Designing a helical minibinder against Clostridium FliT

The target was the flagellar protein FliT from Clostridium: MNELRESLVKFNKLTLKIINNIKEGNIDSIDSLMDDRQEIINLIESIDYSKEEFIEICTELKIIENNNELEKMIKNKKEELRNEIGELKVTRKANSGYNHRNSNGLIFSKKI

The starting design was a 64-residue minibinder: MSSPSPADELYELLMDIFWDIDEHLAELLMEISEAYGGSPPPEAARRLEYIRRRRRRYRARRRR

Co-folded model of the target and the binder:
Amino acid sequence: MNELRESLVKFNKLTLKIINNIKEGNIDSIDSLMDDRQEIINLIESIDYSKEEFIEICTELKIIENNNELEKMIKNKKEELRNEIGELKVTRKANSGYNHRNSNGLIFSKKI
Amino acid sequence: MSSPSPADELYELLMDIFWDIDEHLAELLMEISEAYGGSPPPEAARRLEYIRRRRRRYRARRRR
Repeated sequence: MNELRESLVKFNKLTLKIINNIKEGNIDSIDSLMDDRQEIINLIESIDYSKEEFIEICTELKIIENNNELEKMIKNKKEELRNEIGELKVTRKANSGYNHRNSNGLIFSKKI
Repeated sequence: MSSPSPADELYELLMDIFWDIDEHLAELLMEISEAYGGSPPPEAARRLEYIRRRRRRYRARRRR
């Protein structure tokens, strides 16, 4: 039985759930998914394995690719938010978002 | 010094990436709260501080 593999499978499922919730604009569920993801990272840090075994399993499960996708999505959302903040400060005198984007950058604002 | 193997370096990078993603996500949630006039929940700030502490472990061994 491979405790590392089971943990990485769970970690990957959580990563994919976060990706899907960001895509759907469901920000409310992300807090609990982060808690679960941190618990799994703590478990992974607590068990014994070789670094090569860790890397091999991550590659098999496409964990690296999925985490890269999640990172990209988060960074894009942060950049979109910061652009909106900058536009709000500059364009508030110009009466709102004349520079509105057609993008998904406003999805998370529904769930403040 | 040439102690770290390529596997050691990649492992450290991946673990740092896992925590880095949590840091970015926690920051995103805090930025949303701040942008729309709210305060970040105390749990979010505590989580972010915890994440940053854990990341330092994966990066600190080479800074000195």

The binder's first helix lay along a largely helical site, from target residues K51, F54 and I55 at one end, past R37, N67 and E71, to K78 and I85 at the other. Its second helix faced the target's D31, Q38, N42 and E45. All structures and binding effects described here were computed, not measured. Every swap was in the binder, and each variant was built on the best design so far.

For L10F+Y11Q+I21Y, predicted binding fell far below that of the starting design. No reliable pose emerged, so the new contacts were unknown. Binder L10 had rested on the target's I55, Y11 on its Y49, K51 and F54, and I21 on its N67, L70 and E71. Any of the three swaps could have upset the fit.

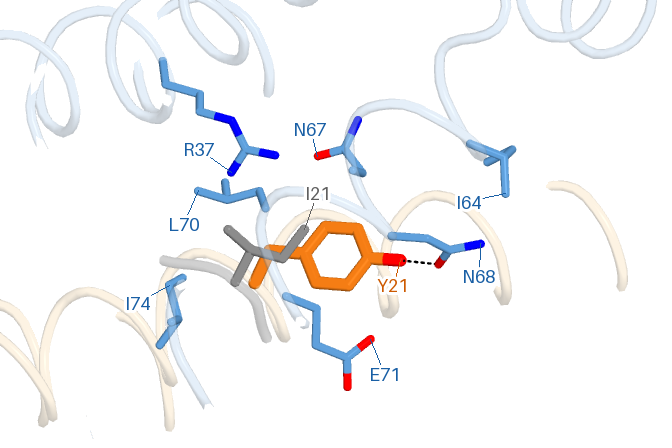
I21Y near target R37, N67, L70 and E71, with the old side chain gray, the new one orange and target residues blue. The close-ups each come from a single predicted structure, whose polar contacts are dashed; the text counts only contacts that most of the models share.

Predicted binding by L14K+I17A+D22Q far surpassed that of the starting design. Binder D22 had formed a salt bridge with target R37. Glutamine, longer and able to both donate and accept hydrogen bonds, bonded to the target's R37, Q38 and M34 backbone. Binder K14 kept leucine's contacts with target F54 and I64 and added I55 and C58, presumably through its hydrocarbon stem. Binder A17 made a backbone hydrogen bond with target N67. The credit could not be divided, and all three swaps were carried forward.

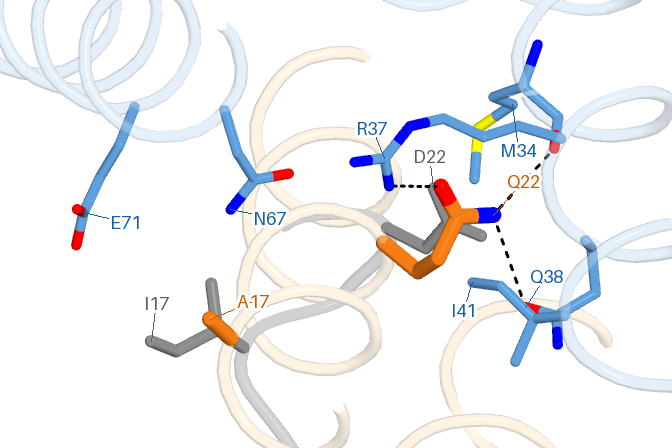
D22Q and I17A with target M34, R37, Q38 and N67.

When W19H+D20R+Q22W was introduced, the modelled complex was much weaker. Binder W22 lay against target M34 and Q38 but made none of glutamine's hydrogen bonds, a likely cost. Binder H19 still bonded to target E45 but covered less than tryptophan had. Binder R20 turned a like-charge pairing with target E71 into a salt bridge, which did not save the variant.

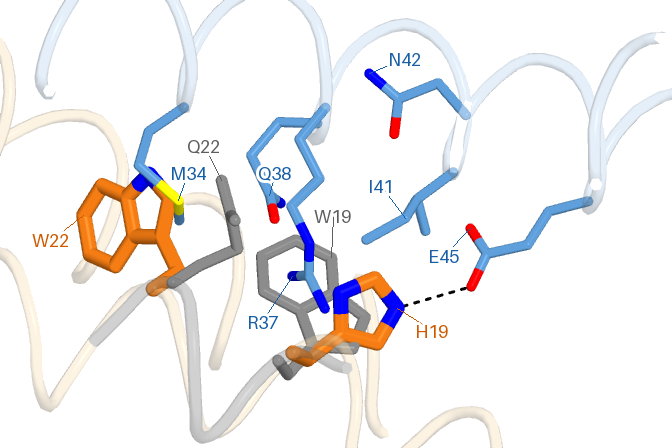
Q22W and W19H with target M34, Q38, I41 and E45.

A17R+L25K+L29F brought a large predicted loss and could not be placed reliably on the target. Binder A17 had sat by target N67, L25 against target I18, M34 and I74, and L29 against target I30 and D31. Putting a charge into the greasy surroundings of L25 was one plausible cause.

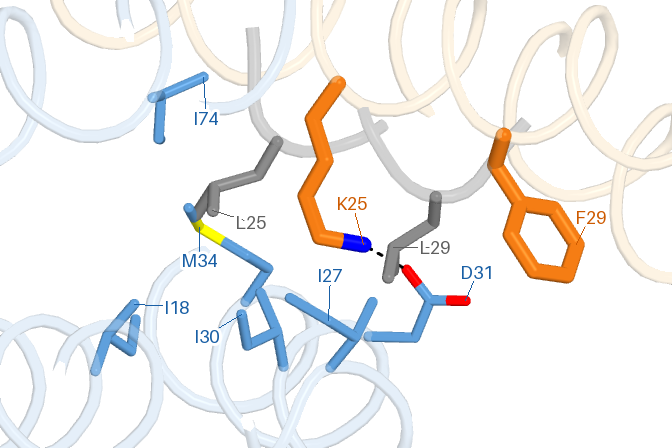
L25K and L29F near target I18, I30, M34 and I74.

Y11M+A17V+L29M trailed the best design so far in predicted binding. Binder M11 stayed on target K51 and F54 but lost tyrosine's packing and hydrogen bond with target Y49. That may have outweighed binder V17 reaching target I64, and binder M29 exchanging target D31 for I27.

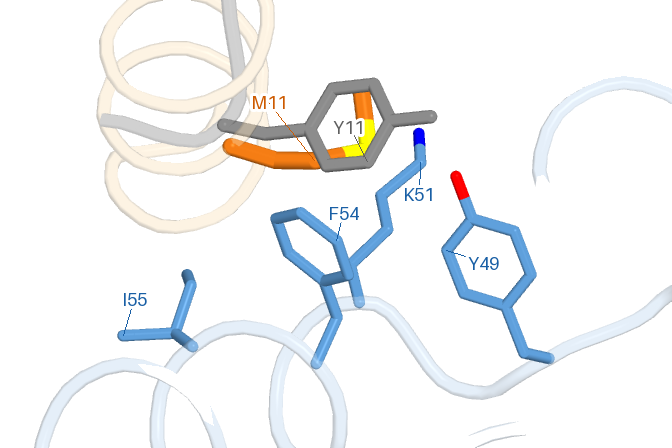
Y11M with target Y49, K51, F54 and I55.

With A7T+D8G+W19Y, the complex was predicted to be tighter. Binder T7 touched target K51 as well as E52, while G8 gave up aspartate's salt bridge to K51. Binder Y19 left target Q38 but kept tryptophan's packing on I41 and hydrogen bond to E45, and binder Y50 now lay against Q38. The contacts did not single out a cause, and this became the best design so far.

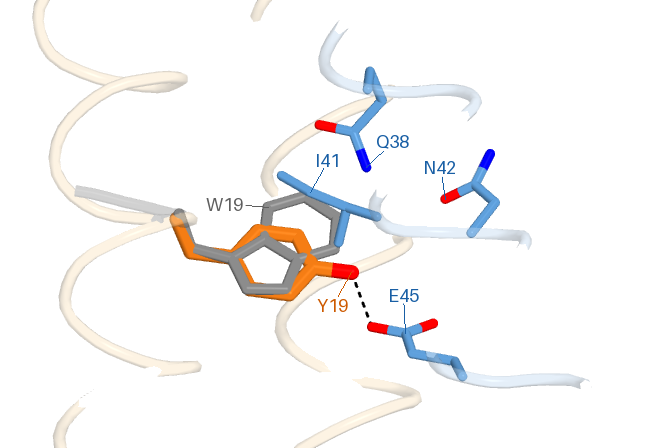
W19Y with target Q38, I41, N42 and E45.

I21S+H24A+E34V gave a predicted gain over that design. Binder I21 had been wedged among largely polar target side chains. Serine hydrogen-bonded to the target's R37 and N67, and through the backbone to E71, which suggested that a small polar residue suited the spot. Binder A24 kept only target I74 of histidine's partners, and position 34 made no lasting contact before or after. All three swaps were kept.

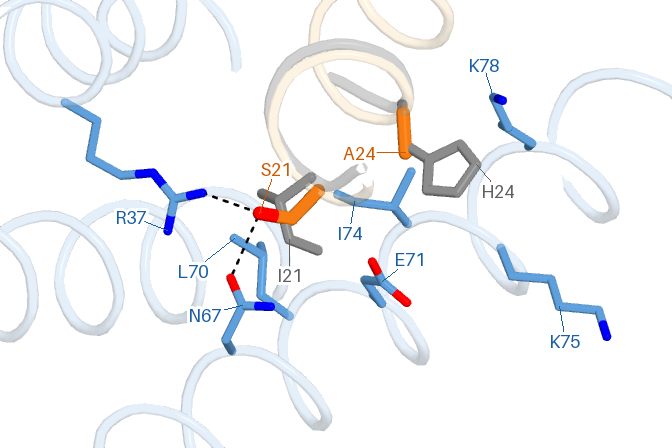
I21S and H24A with target R37, N67, E71 and I74.

Computed binding by K14Y+S21K+Y50L fell far short of the best design so far. Binder K21 gained a salt bridge with target E71 but lost serine's hydrogen bonds. Binder L50 let go of target Q38 and N42, both of which tyrosine had held. Since binder Y14 touched the same residues as lysine, the lost polar contacts were the likelier explanation.

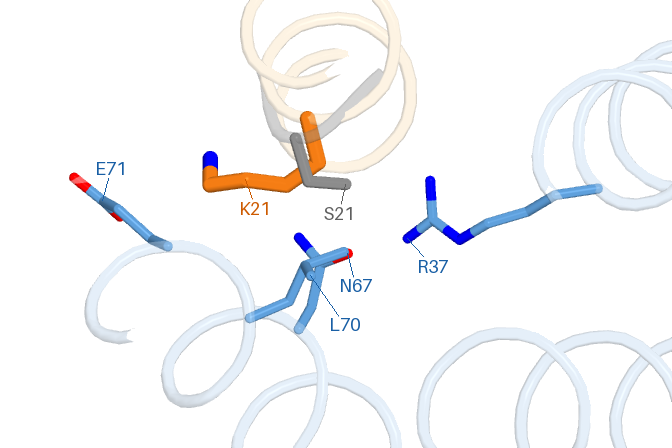
S21K with target R37, N67, L70 and E71.

On introducing L10V+I51L+R55Y, the predicted complex became much weaker. Binder V10 still touched target I55, L51 sat more firmly on target Q38, and position 55 stayed clear of the target. Binder Y50 lost its packing on Q38, and M15 its packing on target E45, but these small shifts hardly explained so large a drop.

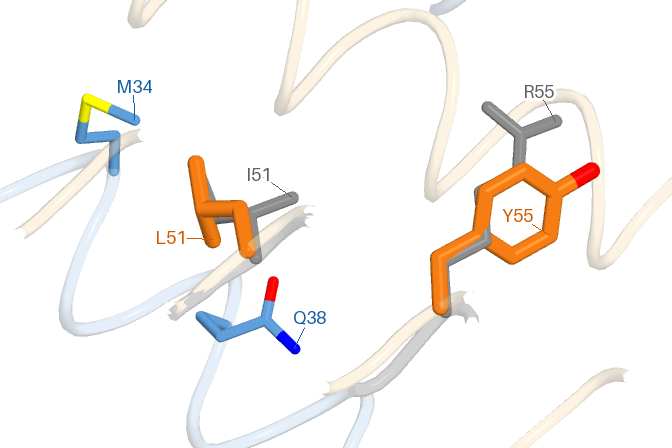
I51L and R55Y with target M34 and Q38.

For F18L+D20R+A35R, the prediction was a loss of binding. Binder F18 had reached into a hydrophobic cluster of target L8, F11, I41, F54 and I63, of which the smaller leucine kept only F11 and I41. Binder R20 again paired with target E71, and R35 added a hydrogen bond to the target's L81 backbone, without net benefit.

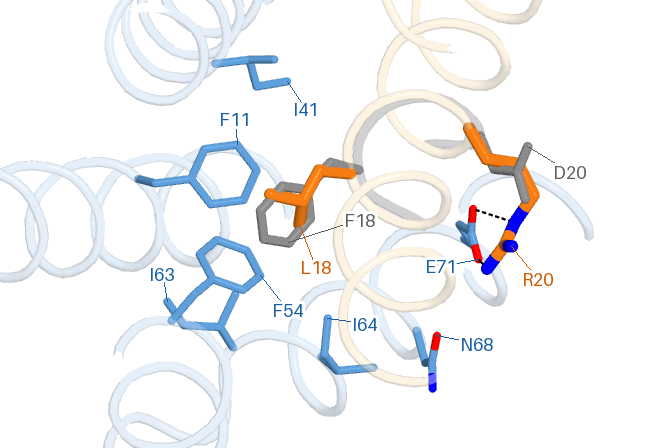
F18L and D20R with target F11, I41, F54, I63 and E71.

K14I+A24F+E31L lagged behind the best design so far in predicted binding. Binder I14 lost lysine's contact with target I55. Binder F24 spread onto target E71 and K75, while S21 lost its backbone bond to E71, perhaps through crowding. Binder L31 touched more of the target than glutamate had but sacrificed the salt bridge to target R82.

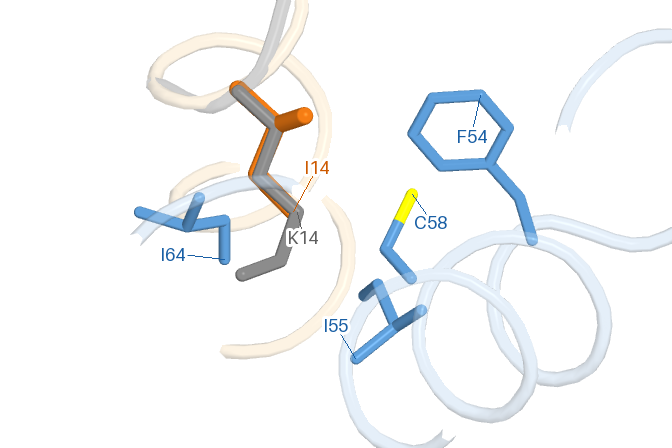
K14I with target F54, I55, C58 and I64.

With Y11D+A26L+Y50H, the modelled complex was far weaker. Binder D11 still hydrogen-bonded to target Y49 but no longer packed against it, and it brought a charge beside target F54 and I55. Binder H50 lost tyrosine's hold on target Q38 and N42. Binder L26 settled on target M34 while R47 left it, possibly displaced.

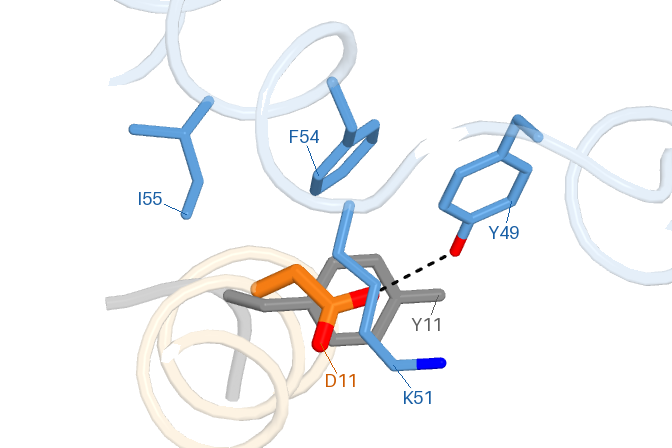
Y11D with target Y49, K51, F54 and I55.

L10P+M15H+L28M came out as a predicted loss. Binder P10 only grazed target I55, and proline, lacking a backbone NH, may have disturbed the helix. Binder H15 hydrogen-bonded to target E45 but gave up methionine's contact with target F54. Binder M28 kept leucine's partners and added target I22.

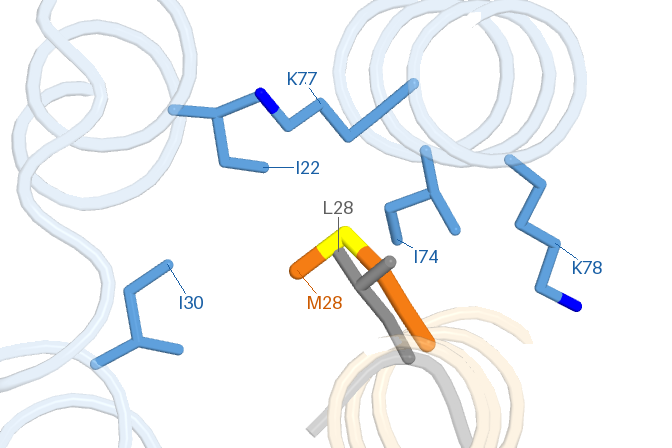
L28M with target I22, I74, K77 and K78.

Predicted binding by G8N+Y19I+Y50M was far below that of the best design so far. Binder N8 gained a hydrogen bond to target K51. However, binder I19 lost target I41 and the bond to E45, and binder M50 lost target Q38 and N42. Neither replacement could stand in for a tyrosine hydroxyl, which probably mattered.

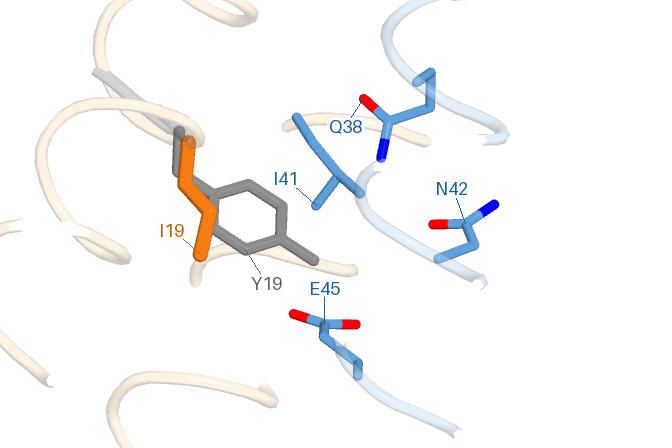
Y19I with target Q38, I41, N42 and E45.

When M15S+Q22S+E31K was introduced, predicted binding weakened greatly and no dependable pose remained. Serine was probably too short to replace binder M15 against target I44 and F54, or to span the hydrogen bonds of binder Q22. Binder K31 put a positive charge where glutamate had faced target K78 and R82.

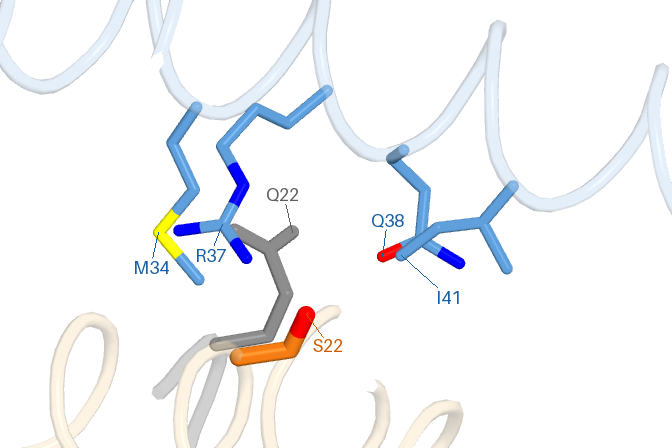
Q22S near target M34, R37, Q38 and I41.

For F18L+L29G+R62A, predicted binding was about level with the best design so far, which was retained. Binder L18 kept only target F11, G29 lost target I30 and scarcely met D31, and position 62 remained away from the target. The contacts did not explain why so much lost packing was tolerated, and the result cautioned against blaming F18L alone for the earlier loss.

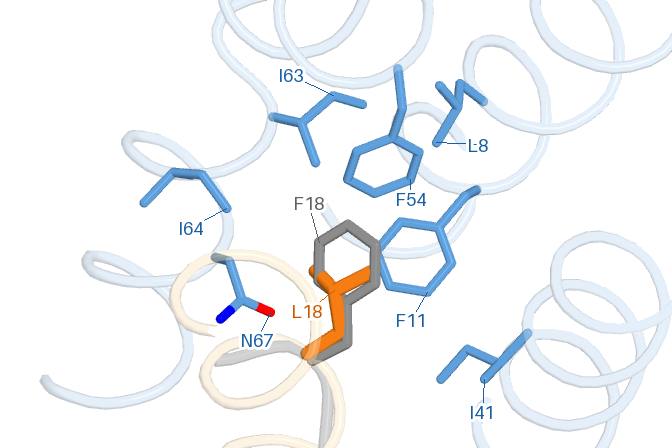
F18L with target L8, F11, I41, F54 and I63.

K14P+D20R+I32L trailed the best design so far in computed binding. Binder P14 kept lysine's partners, L32 stayed on target I27, and R20 formed its salt bridge with target E71. Nearby, though, binder T7 slipped off target K51, L10 left target I55, and Y11 lost its bond to target Y49, as might follow from a proline distorting the helix.

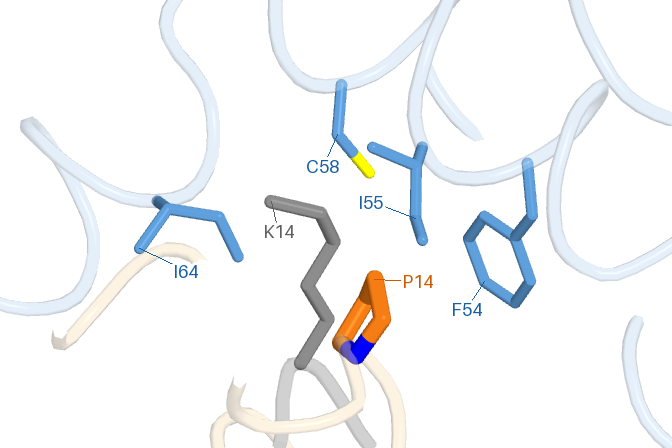
K14P with target F54, I55, C58 and I64.

The best design overall carried A7T+D8G+L14K+I17A+W19Y+I21S+D22Q+H24A+E34V. Its interface was confidently modelled, and it was predicted to bind far better than the start: MSSPSPTGELYELKMDAFYDSQEALAELLMEISVAYGGSPPPEAARRLEYIRRRRRRYRARRRR

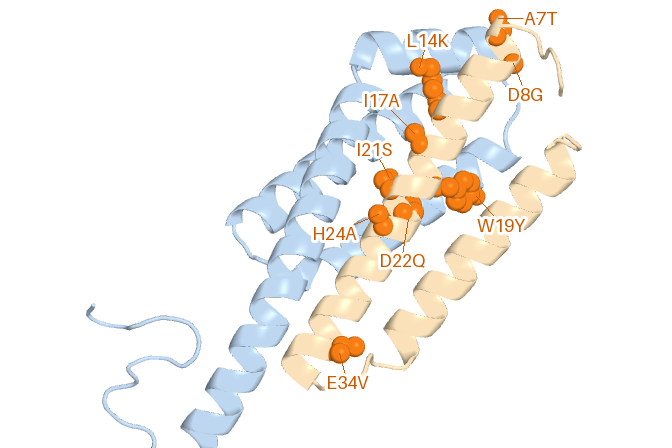
The final complex, with the target pale blue, the binder pale orange and side chains that differ from the start as orange spheres.

The predictions favored a binder that covered FliT's hydrophobic patches and met its polar middle with hydrogen bonds. No swap was tested alone, so each preference is an inference. Around target Y49, F54, I55 and I44, the favored binder residues were Y11 and the long side chains of K14 and M15. Binder L25 and L28 covered the patch around target I74, with a small A24 alongside. Binder F18 filled the cluster around target F11, although leucine was tolerated in one combination.

In the middle, the predictions favored a small hydroxyl at binder position 21 for target R37 and N67, and glutamine at 22 for target R37, Q38 and the M34 backbone. Aromatics able to hydrogen-bond suited binder positions 19 and 50, facing target E45 and N42. Every variant replacing Y50 did far worse. Binder E27 and E31 matched target K78 and R82, while R47 and R54 matched target D35 and E45.

The predictions argued against prolines in the binder's first helix, a charge at position 25, bulky residues at 21 and 22, and losing the tyrosines at 11 and 50. An extra salt bridge to target E71 never came with a predicted gain.